# Mutating a nanobody against a heavy-metal-associated domain protein

The target, a heavy-metal-associated domain-containing protein from Phycisphaerae: MSTDVSKDQLVLIAIQGMHCHKCEIAITKALSAIPGVFEVEVDFNSGQASVLFDASRVQVSHLVAAVNDTGYQTTGFTQREAV

The starting nanobody: DVQLVESGGGLVQAGGSLRLSCAASGFTISSNLMYWGRQAPGKGREWVSGIFPKSGRAYYASSVKGRFTISRDNAKNTLYLQMNNLKPEDTALYYCATDIKDLSLGGHLVEYWGQGTQVTVSS

Predicted starting complex, target first:
Amino acid sequence: MSTDVSKDQLVLIAIQGMHCHKCEIAITKALSAIPGVFEVEVDFNSGQASVLFDASRVQVSHLVAAVNDTGYQTTGFTQREAV
Amino acid sequence: DVQLVESGGGLVQAGGSLRLSCAASGFTISSNLMYWGRQAPGKGREWVSGIFPKSGRAYYASSVKGRFTISRDNAKNTLYLQMNNLKPEDTALYYCATDIKDLSLGGHLVEYWGQGTQVTVSS
């Protein structure tokens, strides 16, 4: 059987207002604290967070809320299967 | 202007290898998630492999894992896909792609991809 049960997913979250590495650190910390998040990369130059997570434990809405709770506005996301 | 130009496709026998290149301009590949997709005749686009911008950590579709290797040269702003042990079912138009935040569209993500490079695997 070549079909995999995909629980791991990659989401790219568009984030407004990041202008420095301190912004990246704050958002990375918030996202990394969520159980089921495996990897987070936040880049203020692109205005994006790339998050690898277990979709059976975490929903994209929880990730978006965590970013918003740091004080930064999200303007959308794109989701991909990672495995 | 965002531009992605793929190269390195061609006709190859089953079991053979090819290396694809994607020259990027108008953005920095070390700040954006980069990925390869493919489209076989009569099928929709299929995600193949991606690479995380900072770490360079690679991810693969199960159908290519162990045979394909994504890599990049950040100094040349160029993405690569090494394809080994090619099979007839790997025949497709291969694209590199990224998502860019577009301020003129309210900060929404816009997907960009090149025109693609054809890979044809014969038995």
């Amino acid at each position: 059987m070549s079909t995999d049960v995909s629980k791991d997913q990659l989401v790219l979250i568009a984030i407004q207002g990041m202008h420095c590495h301190k912004c990246e650190i704050a958002i990375t910390k918030a996202l990394s604290a969520i159980p089921g998040v495996f990897e987070v990369e936040v880049d203020f130059n692109s205005g994006q967070a790339s998050v690898l997570f277990d979709a059976s434990r975490v929903q994209v809405s929880h990730l978006v809320a965590a970013v918003n709770d740091t004080g930064y506005q999200t303007t959308g996301f794109t989701q991909r299967e990672a495995v | 202007d965002v531009q992605l130009v793929e190269s390195g496709g061609g006709l190859v026998q089953a079991g053979g290898s090819l290396r694809l290149s994607c020259a990027a301009s108008g953005f920095t590949i070390s700040s954006n998630l980069m990925y390869w997709g493919r489209q076989a005749p009569g099928k929709g686009r299929e995600w193949v492999s991606g690479i995380f911008p900072k770490s360079g950590r690679a991810y693969y579709a199960s159908s290519v894992k162990g045979r394909f290797t994504i890599s990049r040269d950040n100094a040349k702003n160029t993405l690569y896909l090494q394809m080994n042990n090619l099979k007839p079912e790997d025949t497709a138009l291969y694209y590199c792609a990224t998502d860019i935040k577009d301020l003129s569209l309210g900060g929404h993500l816009v997907e960009y991809w090149g025109q693609g490079t054809q890979v044809t695997v014969s038995s």

The site lies mostly on the target's strands and adjoining loops. It offers nonpolar side chains (Leu10, Leu12, Ala14, Leu52), an acidic group (Glu39, Glu41, Asp43 and the helix residue Glu24) and the basic Arg80. Numbering runs sequentially along each chain, without an antibody scheme. All structures and binding effects here are computed predictions, not measurements. Each candidate is built on and compared with the baseline, the best design so far.

1. Binder Ser30 grazes target Asp43, while binder Tyr35 lies against target Arg80 and hydrogen-bonds to it. Does Ser30→Glu/Tyr35→Asn hurt predicted binding? Result: No, it is essentially neutral, and the baseline stays. Glu30 and Asn35 only brush those partners, which suggests that the tyrosine's contacts are dispensable in this pairing.

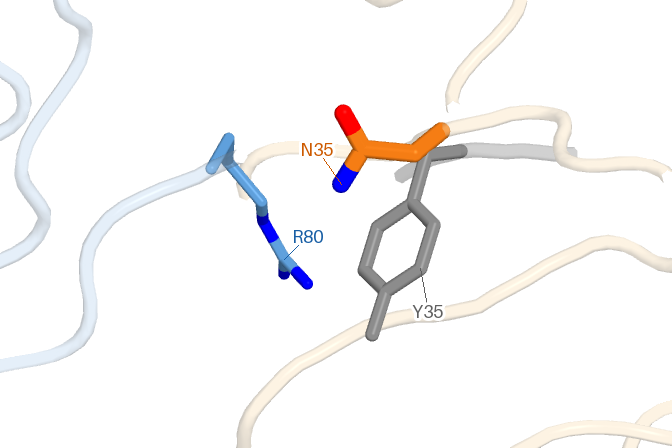
Tyr35→Asn beside target Arg80, with the old side chain gray, the new one orange and target residues blue. Here and below, any dashes link polar atoms that lie close in one sampled model; the text follows the consensus of the predictions, so the two can differ.

2. Binder Phe52 rests on target Leu10, Glu41 and Ser50. Binder Lys101 touches target Ala14 and Gln16 and hydrogen-bonds to the Ile15 backbone. Is Phe52→Pro/Lys101→Leu predicted to be the better binder? Result: No, it is predicted worse, with no reliable pose. Proline may distort CDR2, but either mutation could be responsible.

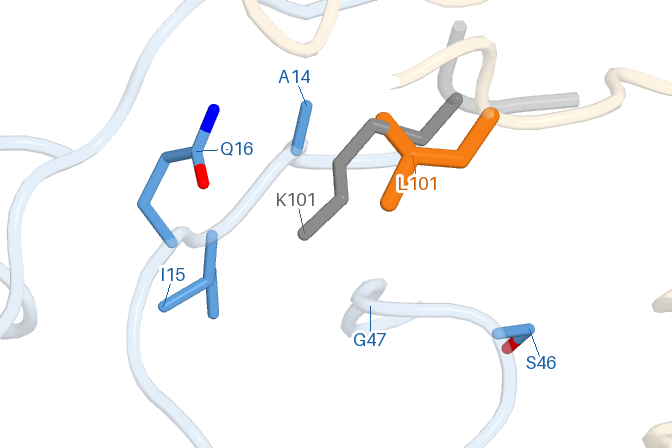
Lys101→Leu near target Ala14, Ile15 and Gln16.

3. In CDR1, Asn32 scarcely reaches target Ser46 and Gln48. Were the binder to carry Asn32→His, how would it fare? Result: Likely better, and His32 joins the baseline. Its ring settles against target Ser46, probably filling space that the smaller amide leaves open.

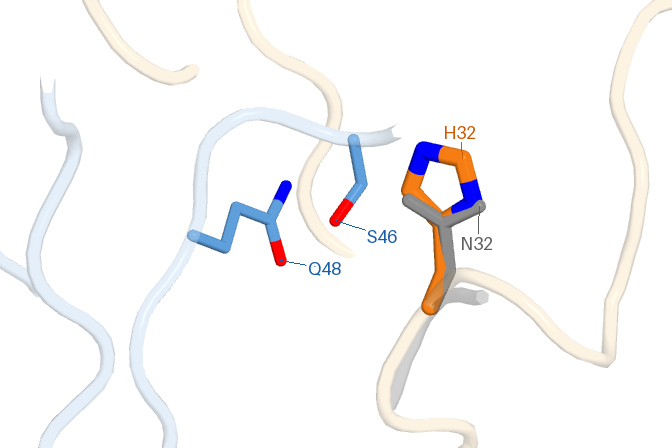
Asn32→His beside target Ser46 and Gln48.

4. With binder His32 now resting on target Ser46, does His32→Thr cost anything? Result: Yes, predicted binding suffers greatly, and no dependable pose emerges. Threonine is short and, unlike asparagine or histidine, branches next to the backbone, which may suit this spot poorly.

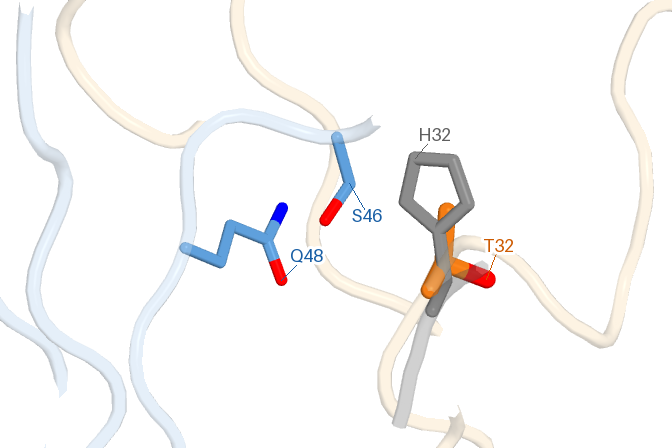
His32→Thr laid onto the earlier design's pose, with target Ser46 and Gln48.

5. Pro53, in CDR2, lightly touches target Glu41 and Ser50. Is Pro53→Arg predicted to bind better beside the target's acidic group? Result: No, far worse. The binder cannot be placed with confidence, so contacts offer no explanation; perhaps the loop needs proline's rigidity.

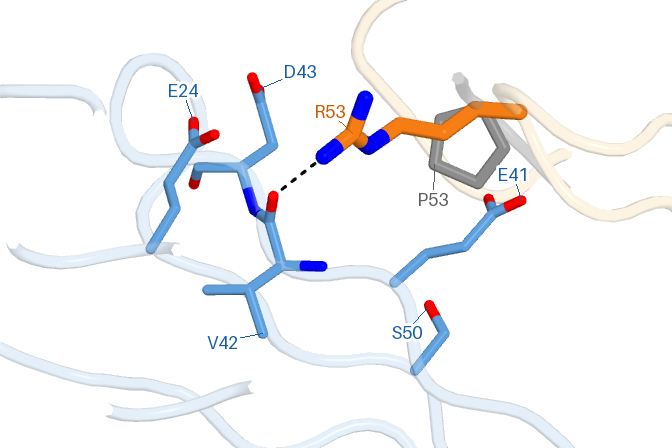
Pro53→Arg near target Glu24, Glu41, Asp43 and Ser50.

6. Ser31, in CDR1, hydrogen-bonds through its backbone to target Ser46. How would Ser31→His fare against the baseline? Result: Likely far better, and it is carried forward. His31 keeps the backbone bond, lies against target Asp43 and Asn45, and hydrogen-bonds to Asp43. The polar ring appears to reach a surface that serine is too short to use.

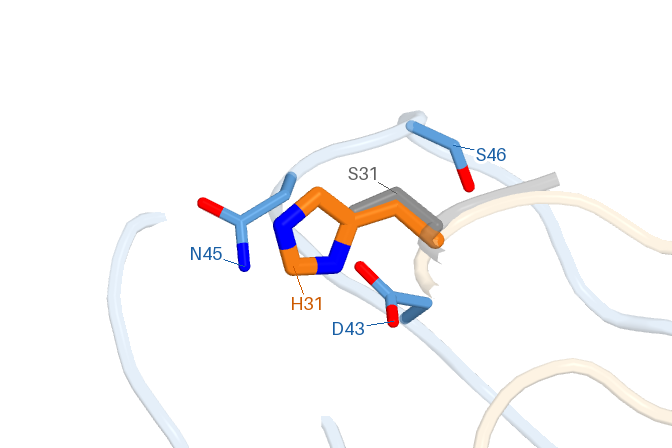
Ser31→His with target Asp43, Asn45 and Ser46.

7. In this new baseline, binder Pro53 sits against target Glu41. Does Pro53→Arg hurt in this setting? Result: Yes, predicted binding suffers badly. Arg53 forms salt bridges with target Glu24 and Asp43, but binder Lys54 loses its hold on Asp43. The neighboring positive charges may compete, on top of any cost of losing proline.

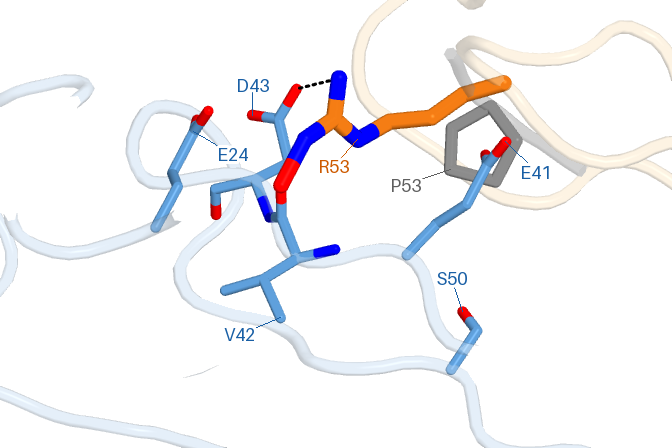
Pro53→Arg among target Glu24, Glu41, Val42 and Asp43.

8. Leu109, in CDR3, nestles against target Leu12, Ala14 and Gln48. Is Leu109→Phe the better predicted binder? Result: No, it is far worse. The ring keeps those partners and adds target Ile13, while target Gln16 trades its contacts with binder Lys101 for a bond to the Gly106 backbone. The extra bulk may shift the loop.

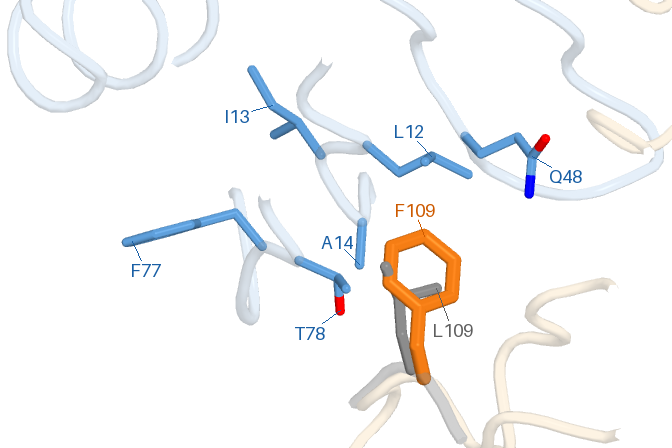
Leu109→Phe with target Leu12, Ile13, Ala14 and Gln48.

9. Binder Ser30 skims target Asp43, and binder Pro53 leans on target Glu41. How would Ser30→Arg/Pro53→Trp do? Result: Likely far worse. Arg30 finds no steady partner, while Trp53 spreads over target Glu41 through Asp43, Gln48 and Ser50. Losing proline is again a plausible cause, though the two mutations cannot be separated.

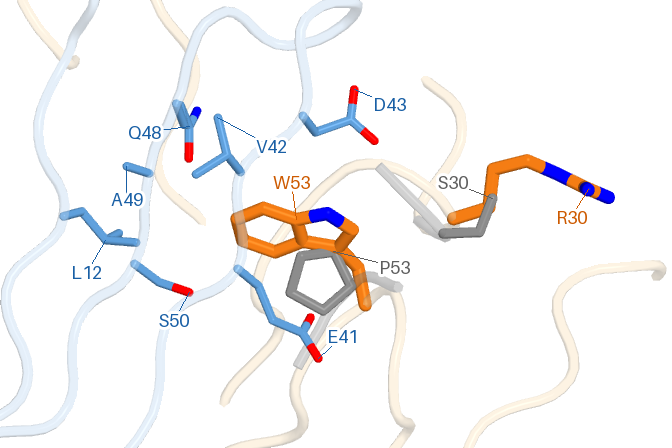
Ser30→Arg/Pro53→Trp with target Glu41, Val42, Asp43, Gln48 and Ser50.

10. Does Leu109→Ala, which trims the binder side chain lying on target Leu12, Ala14 and Gln48, weaken binding? Result: Yes, the predicted loss is large, and no convincing pose remains. A lone methyl group probably cannot cover this largely nonpolar patch.

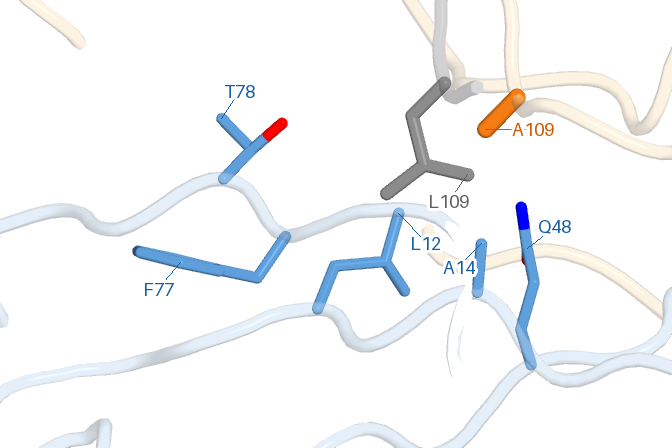
Leu109→Ala near target Leu12, Ala14 and Gln48.

11. Is Leu109→Val, which keeps a branched hydrocarbon at that same target patch, predicted to improve on the baseline? Result: No, it is far worse, and its placement is uncertain. Valine is shorter and branches earlier. Together with phenylalanine and alanine, it suggests that leucine's shape matters as well as its greasiness.

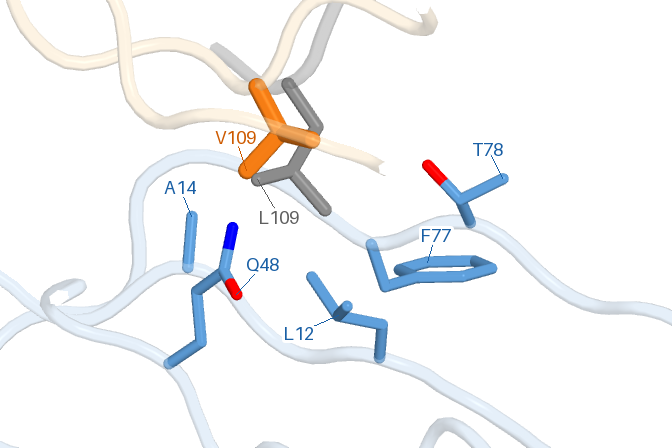
Leu109→Val near target Leu12, Ala14 and Gln48.

12. Lys54, in CDR2, forms salt bridges with target Glu24 and Asp43, and its backbone bonds to target Glu41. Where would Lys54→Ala leave the binder? Result: Likely far below the baseline. Only the backbone bond survives, so the long, positively charged side chain appears important against this acidic surface.

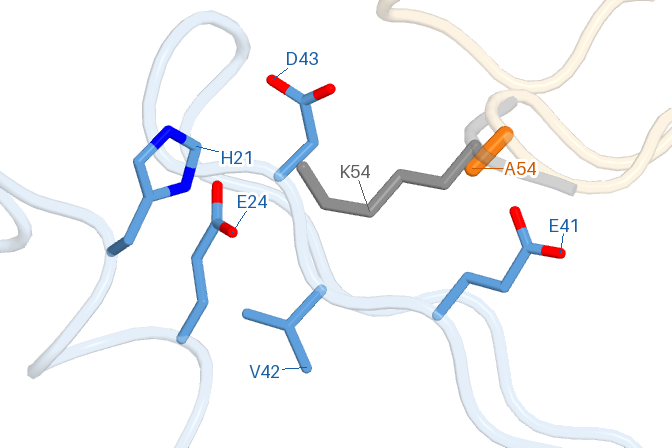
Lys54→Ala with target Glu24, Glu41 and Asp43.

13. Binder His31 hydrogen-bonds to target Asp43. Asp99, in CDR3, touches target Leu12 and Gln48 and pairs with target Arg80. Does His31→Gln/Asp99→Glu harm predicted binding? Result: Yes, severely. Gln31 stays against Asp43 but lacks the hydrogen bond. Glu99 adds a bond to target Thr78, while binder Glu111 loses its salt bridge to Arg80. Either change could account for the drop.

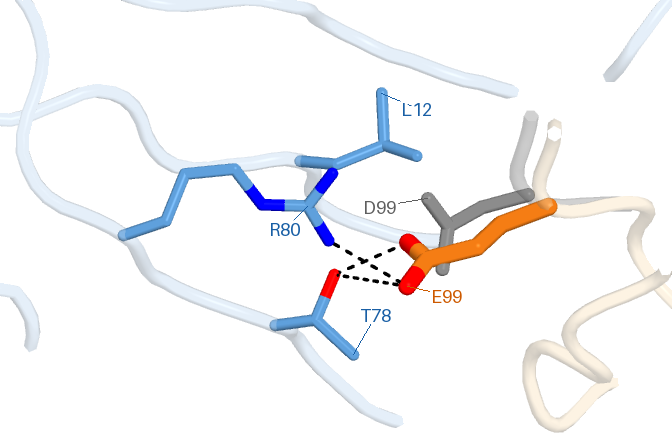
Asp99→Glu with target Leu12, Thr78 and Arg80.

14. The side chains of binder His31 and Ser55 hydrogen-bond to target Asp43 and Glu41, respectively. Is His31→Tyr/Ser55→Tyr predicted to bind better? Result: No, far worse. Both tyrosines lie against those acids and keep their backbone bonds, but the side-chain hydrogen bonds vanish, as do binder Lys54's contacts with Asp43. Bulk seems a poor substitute for polar pairing, though neither mutation is tested alone.

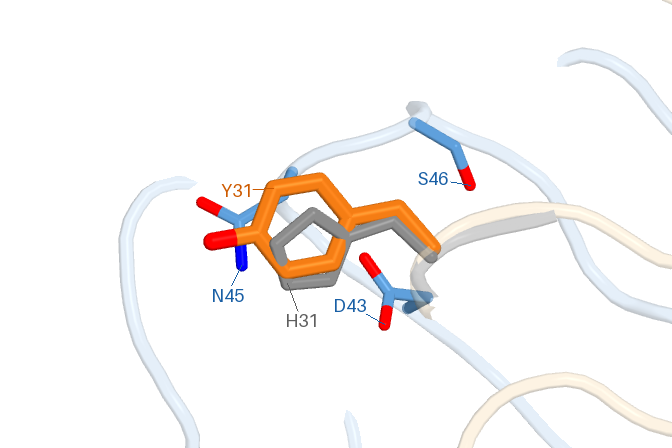
His31→Tyr with target Asp43, Asn45 and Ser46.

15. Gly107, in CDR3, makes a backbone hydrogen bond to target Thr75. How would the binder fare with Gly107→Arg? Result: Likely far worse. Arg107 keeps that bond and reaches target Gln16, while binder Pro53 slips off target Glu41. These contacts do not readily explain so large a loss.

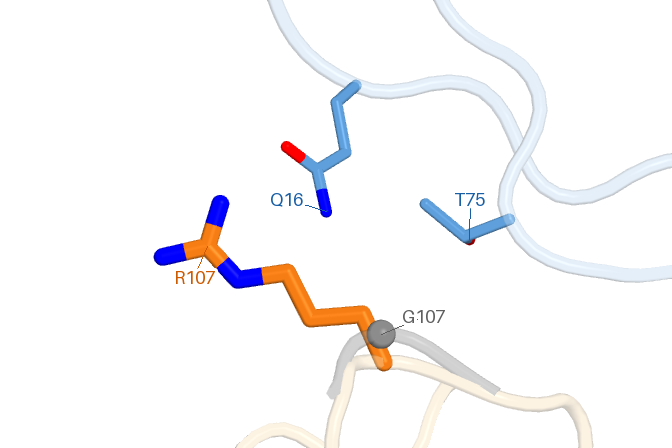
Gly107→Arg beside target Gln16 and Thr75.

16. Does Gly107→Asn, a smaller addition to the binder residue bonded to target Thr75, hurt? Result: Yes, predicted binding suffers, though less than with arginine. Asn107 keeps the backbone bond, touches target Thr75 and Gln16, and hydrogen-bonds to the latter. Since both replacements add contacts yet lose ground, the loop may need a backbone shape that glycine adopts most easily.

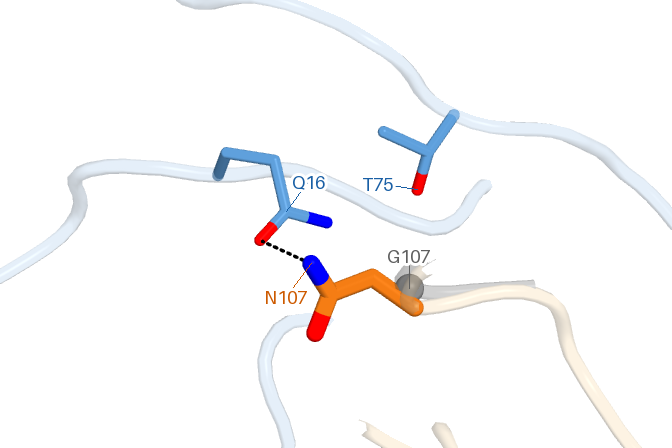
Gly107→Asn beside target Gln16 and Thr75.

17. In CDR2, Phe52 now covers target Leu10, Glu39, Glu41 and Ser50, and binder Tyr59 also touches Leu10. Is Phe52→Leu/Tyr59→Val predicted to be the better binder? Result: Yes, and it becomes the baseline. Binder Leu52 meets target Glu39, Glu41 and Leu52, while Val59 meets target Leu52 and Ala82. Framework Trp47 leaves target Ala82 for Leu10 and Arg80, and bonds to the target's Glu81 backbone. Two smaller side chains may let the framework settle closer, but neither can be credited alone.

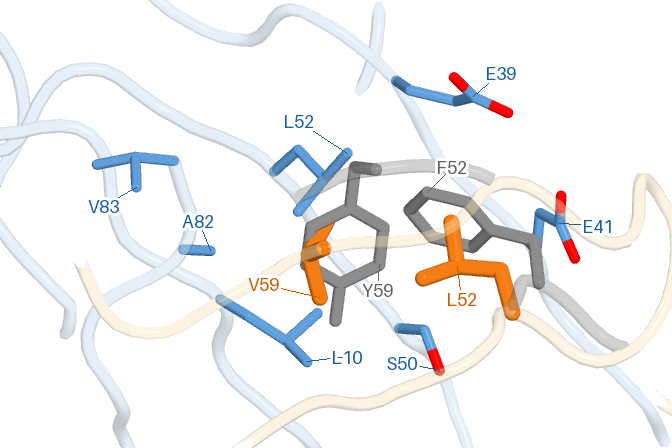
Phe52→Leu/Tyr59→Val with target Leu10, Glu39, Glu41, Leu52 and Ala82.

The best design overall carries Ser31→His/Asn32→His/Phe52→Leu/Tyr59→Val and is predicted to bind far better than the start.

Its sequence: DVQLVESGGGLVQAGGSLRLSCAASGFTISHHLMYWGRQAPGKGREWVSGILPKSGRAVYASSVKGRFTISRDNAKNTLYLQMNNLKPEDTALYYCATDIKDLSLGGHLVEYWGQGTQVTVSS

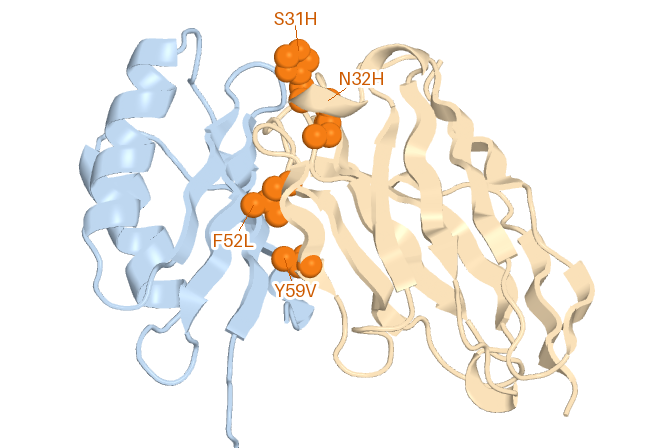
The whole final complex, with the target pale blue, the binder pale orange and side chains that differ from the start as orange spheres.

What, then, does this target want from a binder? In CDR1, the predictions favor histidines at 31 and 32, lying along target Asp43, Asn45 and Ser46, with His31 hydrogen-bonded to Asp43. In CDR2, they favor proline at 53 and lysine at 54, whose charge faces the acidic group. Binder Ser55 and Arg57 also engage target Glu41 and Glu39, though neither is tested alone. Leucine at 52 and valine at 59 are favored as a pair, with the framework meeting the target's C-terminal end. In CDR3, the preference is for glycine at 107 and a leucine at 109 that fits over target Leu12 and Ala14, while binder Glu111 pairs with target Arg80.

The predictions argue against threonine at binder position 32, large residues at 53, trimming Lys54, adding a side chain at 107 and resizing Leu109. They also caution against judging by contacts alone: several candidates gain contacts and fare worse, while the best design gives up the salt bridge from binder Lys54 to target Asp43, keeping the one to Glu24.